A nanobody against Motilimonas acylphosphatase

The surface covered by this nanobody is a stretch of helix and the strands beside it, where hydrophobic side chains lie among charged ones. The target is acylphosphatase from Motilimonas, possibly a single domain of the full protein. Every structure and every effect on binding described here comes from computation, with no experiment behind it.

Target sequence: MAHIGVEVLVSGVVQGVGFRFFTTREAEKLEITGHVSNLADGDVRVEAYGDPANIKTLLAWLEHGPNSAKVAHLVAKEIPFKQVHAFTVE

Starting nanobody: QVQLVESGGGLVQPGGSLRLSCAASRSLDGVRIRGWYRQAPGKERESVASHLLESIKDYADSVKGRFTISRDNAKNTVYLQMNSLKPEDTAVYYCTTRLGAGGPRSWGQGTQVTVSS

The predicted pose of the binder on its target:
């Protein structure tokens, strides 16, 4: 299966709760590359590239996030694959 | 709030085909899960097919190879193409969607599919 890309916007109590750190850890376990960043509006944005099955697993995790977070809303959009080397915090 | 309307059900002979449609009241871009469920009389509702992303679709084992889920974003519509229908496919078919984690599921009213000789 070809690798895919996804852009995810996560809303709720999602900044200042370790969300970016734990997202990086989950992505690394799943061999997913890309990045996670805090947005000025309080949302978290995830850009992820990887195998479709692993992307599905990451999306399921993002619905809940770490125990300290409260995810109210998640919107995912498929984007073109981009080859990047790691999963980083931006 | 999203309202969903299913259509395309009916009576068909074994081996026949039907195409179900699920029209949404607003844009489906970014909607996390689009799925079809079915419920036969006296049985629990079961998942039939799901369309998470264009590259991520899942099917129940009992319908793999016979059913195909697809999405038309311009029409805010999800389809279920059902081929090689069997009597055991007889059920009310429901479409559903959910925005984000913990958000409420939206369900349609259902459309009856009856496969009988």
């Amino acid at each position: 299966m070809a690798h895919i890309g996804v852009e995810v916007l996560v809303s709720g109590v999602v900044q200042g709760v370790g969300f970016r750190f734990f997202t990086t850890r989950e992505a690394e376990k799943l061999e997913i590359t890309g990045h996670v960043s805090n947005l000025a509006d309080g949302d978290v944005r995830v850009e992820a590239y990887g195998d479709p099955a692993n992307i599905k697993t990451l999306l399921a995790w993002l619905e809940h996030g770490p125990n300290s977070a409260k995810v109210a809303h998640l919107v995912a959009k498929e984007i073109p694959f981009k080859q990047v080397h790691a999963f980083t915090v931006e | 709030q999203v309202q969903l309307v299913e259509s395309g059900g009916g009576l068909v002979q074994p081996g026949g085909s039907l195409r179900l449609s699920c029209a949404a009241s607003r844009s489906l871009d970014g909607v996390r899960i689009r799925g079809w469920y079915r419920q036969a009389p006296g049985k629990e509702r079961e998942s039939v097919a799901s369309h998470l992303l264009e590259s991520i679709k899942d099917y129940a084992d009992s319908v793999k190879g016979r059913f195909t889920i697809s999405r038309d974003n311009a029409k805010n519509t999800v389809y279920l193409q059902m081929n090689s229908l069997k009597p055991e496919d007889t059920a009310v078919y429901y479409c559903t969607t959910r925005l984000g984690a913990g958000g409420p599921r939206s369900w349609g009213q259902g459309t009856q599919v009856t496969v009988s000789s």

Numbering runs sequentially along each chain and follows no antibody scheme. At the outset, the binder's CDR2 lies across the target's I4, P52, I55, K56, L59 and E78. Binder R32 in CDR1 and R98 in CDR3 form salt bridges with the target's E63, and binder D58 forms one with its K56. All swaps are in the binder, and each variant is made from and compared with the current lead, initially this starting design.

One would expect V31L+E54K+G100N to bind more weakly than the current lead. Beforehand, V31 in CDR1 has no stable contact, E54 in CDR2 makes a backbone hydrogen bond to the target's E78, and G100 in CDR3 grazes the target's H73 and L74. The variant cannot be placed reliably, and no single swap can be blamed.

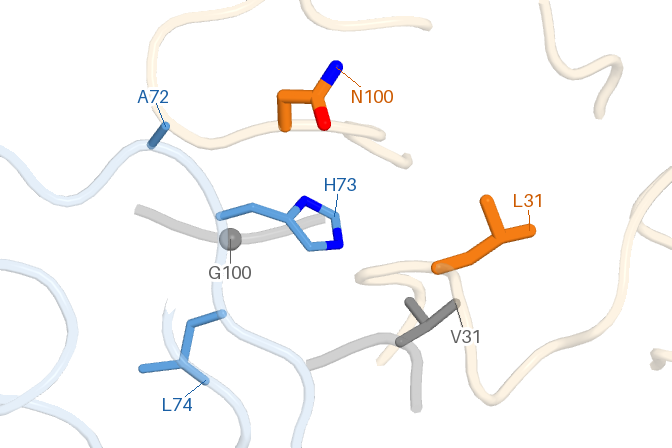
G100N and V31L, laid onto the earlier pose near target A72, H73 and L74, with old side chains gray, new ones orange and target residues blue. Dashes in these pictures mark polar contacts in a single prediction; the text follows the consensus of the predictions, so the two can differ.

Predicted affinity also decreases with E54K alone. A lysine near the target's E78 looks attractive on paper, yet the defined binding mode is lost. The original hydrogen bond involves backbone, so the contacts do not explain the result.

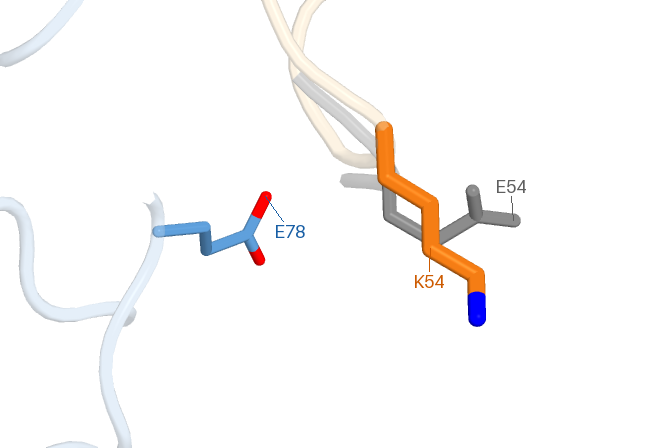
E54K beside target E78.

By the model's reckoning, G30N+I56E+R98T is a weaker binder than the current lead, and its placement is uncertain. G30 only skims the target's L74, V75 and A76, but I56 nestles among its I4, P52, I55 and K56, and R98 pairs with its E63. Putting a charge into a largely hydrophobic site and removing a salt bridge are both plausible costs.

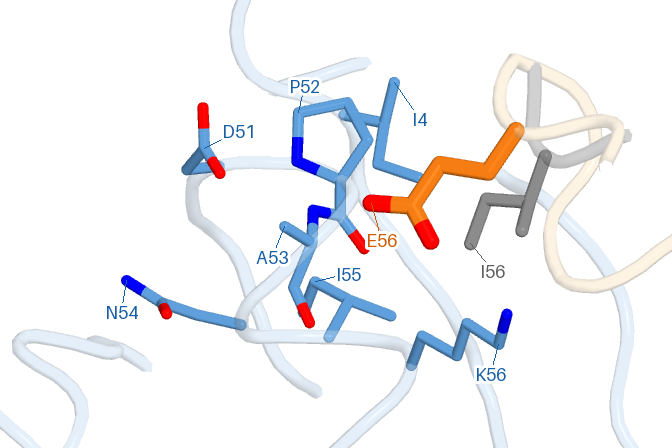
I56E, laid onto the earlier pose among target I4, P52, I55 and K56.

For R34M+D58E+L99R, predicted binding improves, and this becomes the current lead. Position 34 in CDR1 has no stable contact either way. The longer E58 keeps the salt bridge to the target's K56 and now also lies against that lysine, while R99 trades the leucine's packing against target H73 for a light touch there and at E63. The binder shifts: its V31 and E54 settle against target L74 and E78, respectively, and its L52 and S55 leave target L59 and I4. The credit belongs to the set.

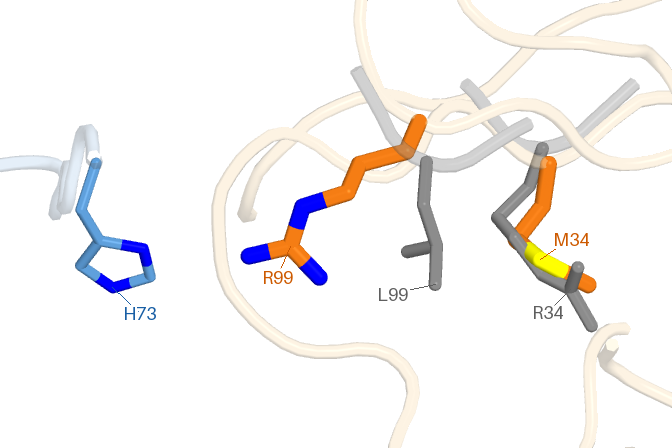
L99R and R34M near target H73, with the old binder laid onto the new pose.

V31L goes in next, and the computed verdict is a gain. Valine rests on the target's L74, whereas leucine reaches A76 as well, presumably covering more of this hydrophobic strand surface. The swap is carried forward.

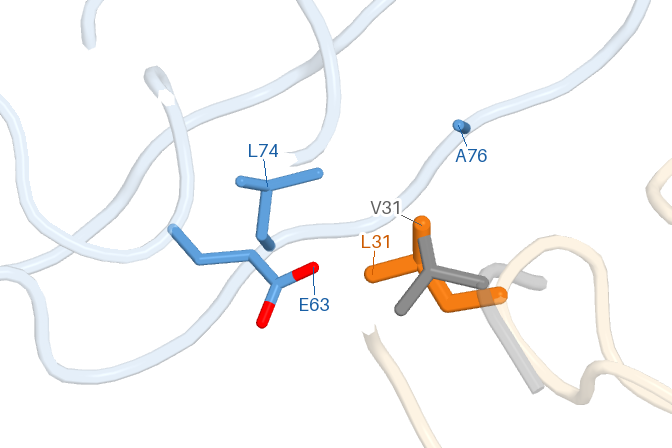
V31L with target E63, L74 and A76.

With I56W, the binder is predicted to grip far worse. Isoleucine fits against the target's I4, P52 and K56, and with tryptophan no dependable arrangement emerges. The indole may be too large for the site.

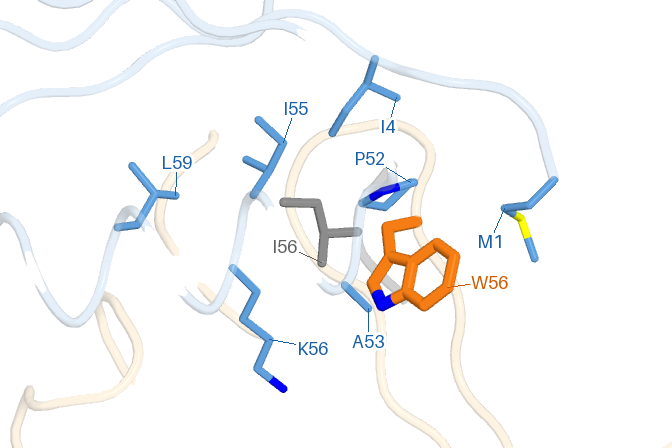
I56W among target I4, P52, I55, K56 and L59.

One would expect L53V to bind much more weakly than the current lead. L53 in CDR2 leans on the target's A76, and the valine variant finds no convincing position. A shorter side chain may fail to reach the strand.

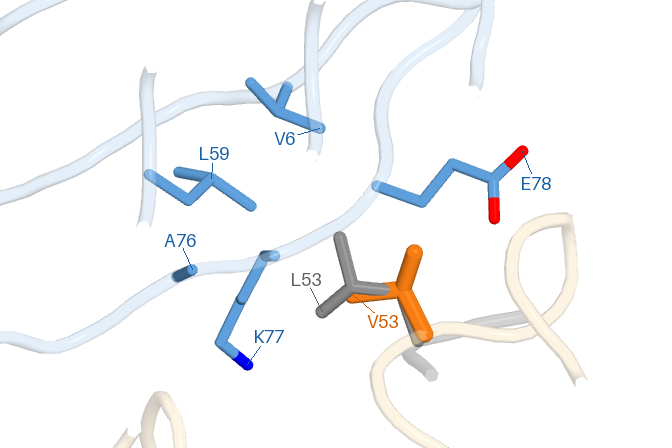
L53V near target V6, L59, A76 and E78.

Following G100N, predicted affinity increases greatly, making this the current lead. Glycine merely brushes the target's E63, but asparagine lies against its K56 and hydrogen-bonds to that residue's backbone. Elsewhere, binder R99 gains a salt bridge with target E63, A101 comes to rest against the same glutamate, and L53 meets target E78. The amide probably anchors CDR3 to the helix. Both G100N and V31L were in the first variant, alongside E54K and on an earlier background, so an unfavorable combination can hide useful swaps.

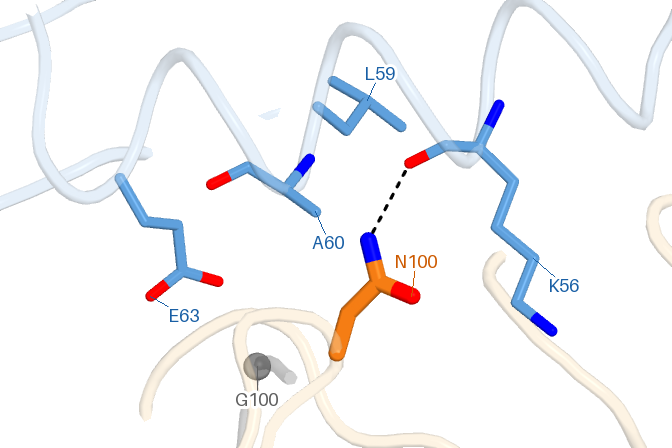
G100N with target K56, L59, A60 and E63.

The model rates I56V a far weaker binder than the current lead. Valine hardly reaches the target's I4 and P52 and loses its K56; the binder shifts, and its L53 parts from target E78. One methylene group is all that is removed, which suggests that this site needs filling quite exactly.

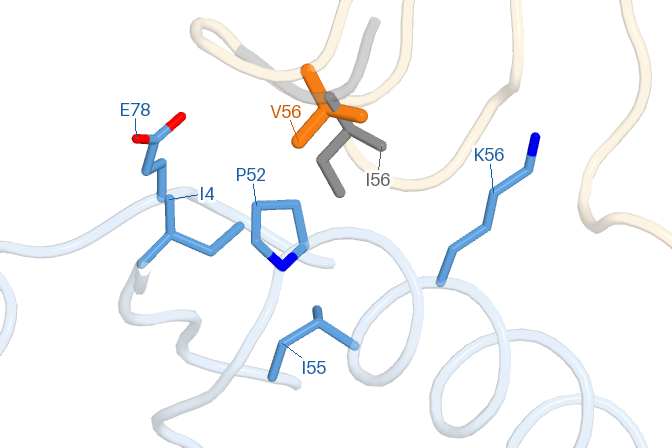
I56V among target I4, P52, I55, K56 and E78.

As for I33W+E54K+N100F, predicted binding suffers badly, with no trustworthy model of the complex. I33 in CDR1 had only a glancing contact with the target's K56. Phenylalanine cannot make the asparagine's side-chain hydrogen bond, and E54K has already been unfavorable alone, so little can be concluded about the tryptophan.

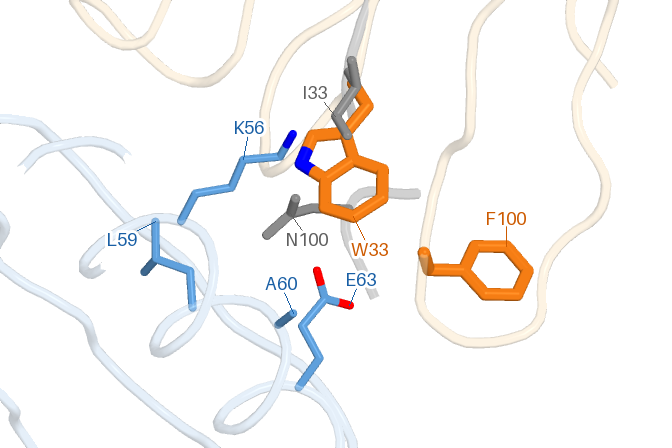
N100F and I33W, laid onto the earlier pose near target K56, L59, A60 and E63.

For I33V+N100L+G103S, the computed verdict is a large loss. Position 33 still just grazes the target's K56, and position 103 in CDR3 still has no stable contact. L100 spreads over the target's K56, L59 and A60 but lacks the hydrogen bond, and binder A101 loses target A60. Extra hydrophobic contact seems a poor substitute for the amide, although the leucine is not tested alone.

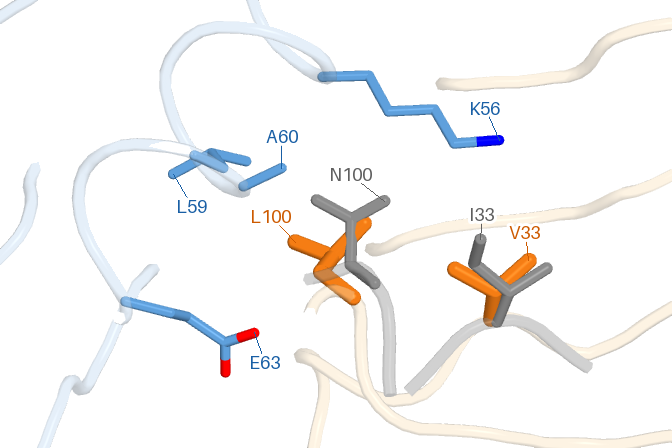
N100L and I33V near target K56, L59, A60 and E63.

With L31I+L53F+A101K, the modelled grip is worse. I31 keeps the leucine's partners on the target, L59, L74 and A76, and adds E63, including a backbone hydrogen bond. F53 extends from the target's A76 and E78 to V6, L59 and K77, while K101 touches target A60 and E63 as alanine did, without forming a salt bridge. Binder E58 loses its salt bridge to target K56, which may contribute. A wider footprint is evidently no guarantee of a better prediction.

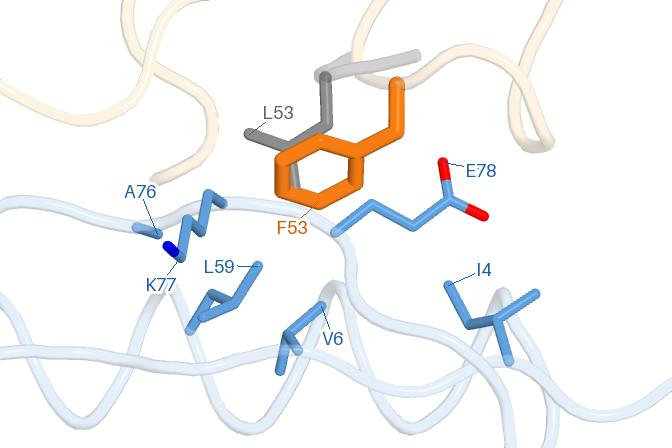
L53F with target V6, L59, A76, K77 and E78.

One would expect E54Q to bind about as tightly as the current lead, which stays in place. Glutamine preserves the backbone hydrogen bond and the packing against the target's E78 while removing the close approach of like charges, and binder L31 loses touch with target L74. Either the repulsion costs little or its relief is offset. The negative charge appears dispensable.

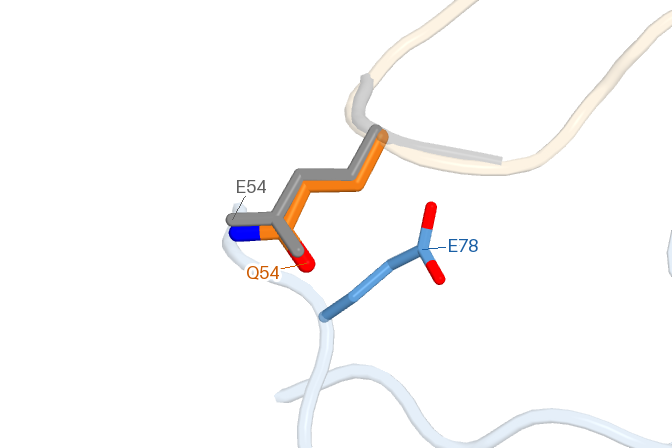
E54Q beside target E78.

Predicted affinity is essentially maintained after I33V, and the swap is not kept. Either side chain only skims the target's K56. Binder S55 and I56 pick up target I4 and I55, respectively, and N100 gains a hydrogen bond to target K56, while L53 loses target A76 and E58 its salt bridge. This neutral result strengthens the suspicion that N100L drives the loss in I33V+N100L+G103S.

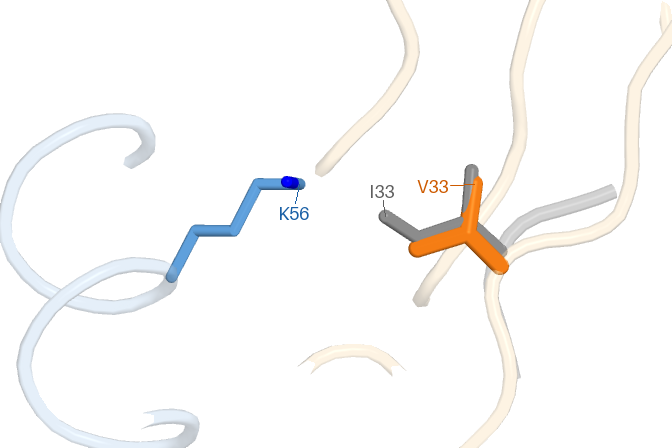
I33V beside target K56.

By the model's reckoning, E54F is a much weaker binder than the current lead. The glutamate's close fit against the target's E78 gives way to an unresolved binding mode. Since glutamine is tolerated, the ring's bulk or lack of polarity is a likelier cause than the missing charge.

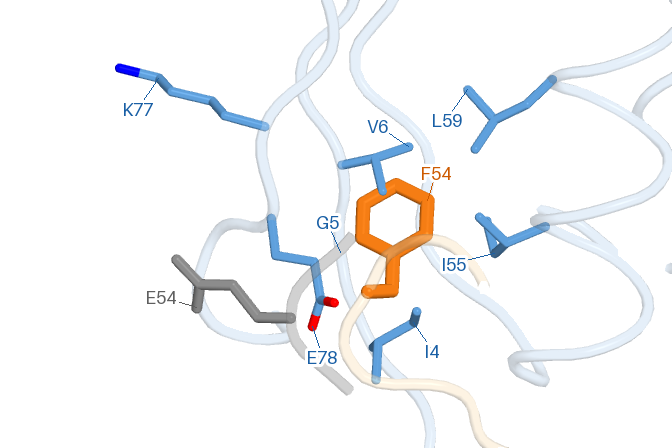
E54F, laid onto the earlier pose near target I4, V6, K77 and E78.

In the case of E54K+N100D+A101N, predicted binding suffers severely, and the binder has no reliable placement. Aspartate cannot donate the asparagine's hydrogen bond to the backbone of target K56, and N101 puts a larger, polar group where alanine rests on target A60 and E63. With E54K also present, neither effect can be isolated.

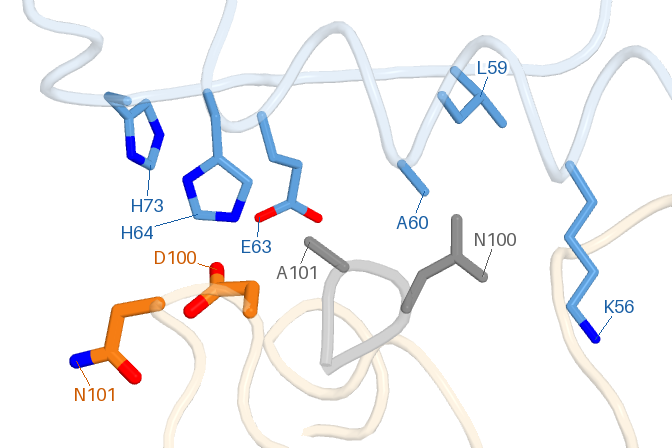
A101N and N100D, laid onto the earlier pose near target K56, A60, E63 and H64.

E54W draws a computed verdict of a large loss. In place of the glutamate's hydrogen bond and packing at the target's E78, there is no credible docking arrangement. Taken with lysine, phenylalanine and glutamine, this suggests that the position prefers a polar side chain of glutamate's size and shape.

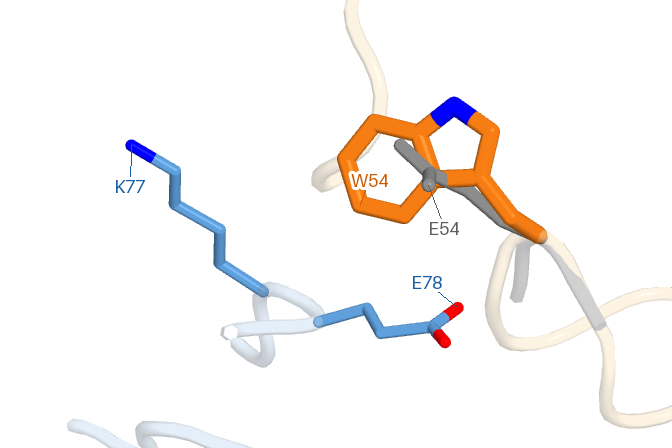
E54W beside target K77 and E78.

With L31R, the predicted grip is far worse. Arginine retains the target's L74 and reaches its E63, but forms no salt bridge and gives up L59 and A76. A charged side chain apparently cannot replace leucine on this hydrophobic patch.

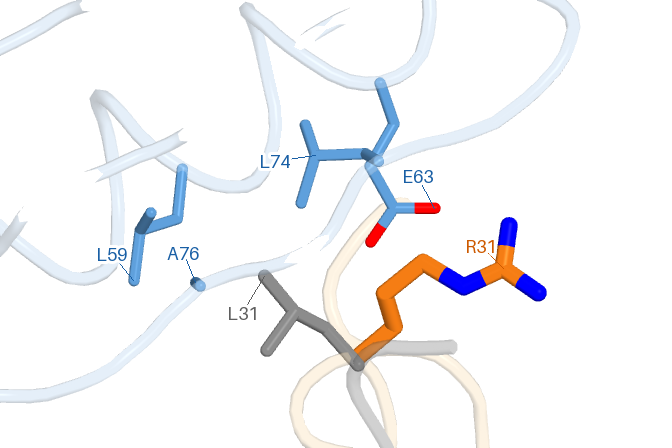
L31R with target L59, E63, L74 and A76.

One would expect I56S to bind far more weakly than the current lead. Serine is small and polar where isoleucine fills the space by the target's I4, P52 and K56, and the complex can no longer be modelled with confidence. As with valine, underfilling is the likely problem.

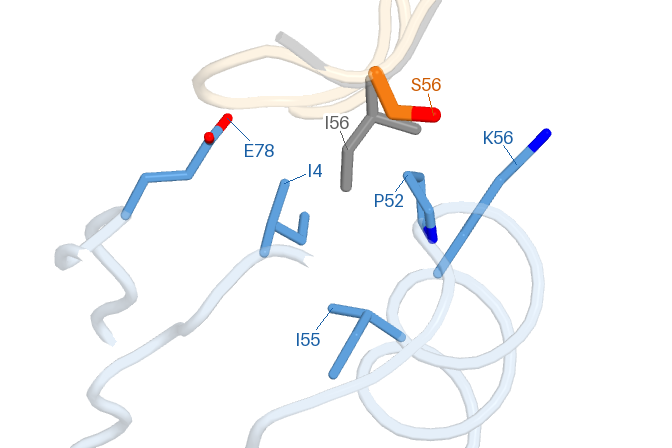
I56S, laid onto the earlier pose among target I4, P52, I55, K56 and E78.

The best design overall is the lead established by G100N, carrying V31L+R34M+D58E+L99R+G100N. It is predicted to bind far better than the starting nanobody, and its interface is modelled with confidence.

Final nanobody: QVQLVESGGGLVQPGGSLRLSCAASRSLDGLRIMGWYRQAPGKERESVASHLLESIKEYADSVKGRFTISRDNAKNTVYLQMNSLKPEDTAVYYCTTRRNAGGPRSWGQGTQVTVSS

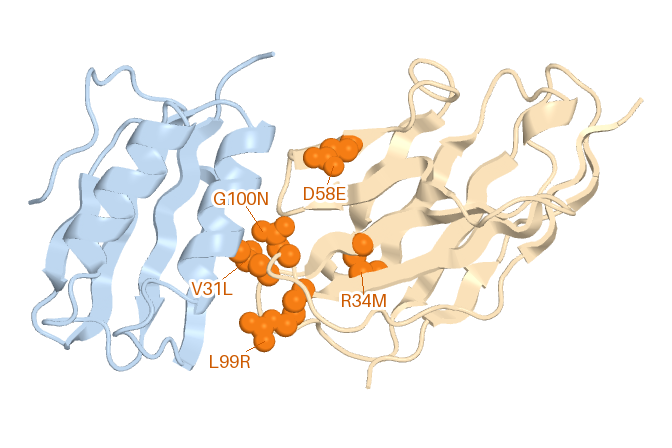
The whole final complex, with the target pale blue, the binder pale orange and side chains that differ from the start as orange spheres.

The predictions favor a binder that meets this target's hydrophobic patches with well-fitted aliphatic side chains: isoleucine at 56 against target I4, P52 and K56, leucine at 31 across target L59, L74 and A76, and leucine at 53 on target A76 and E78. Along the helix they favor asparagine at 100, hydrogen-bonded to the backbone of target K56. The best design also pairs E58 with target K56 and R99 with target E63, though those swaps were never tested separately; its L52 rests on target K56, and its A101 on target A60 and E63. At the target's E78, backbone hydrogen bonds from binder positions 54 and 55 hold CDR2, helped by the serine at 55, with glutamate or glutamine suiting 54.

The predictions argue against lysine or aromatic rings at 54, a larger, smaller or polar residue at 56, valine at 53 and arginine at 31. Replacing the asparagine at 100 also looks unwise, though that evidence comes from combined swaps. On this surface, close fit and a well-placed hydrogen bond appear to count for more than added bulk or an opposite charge placed nearby.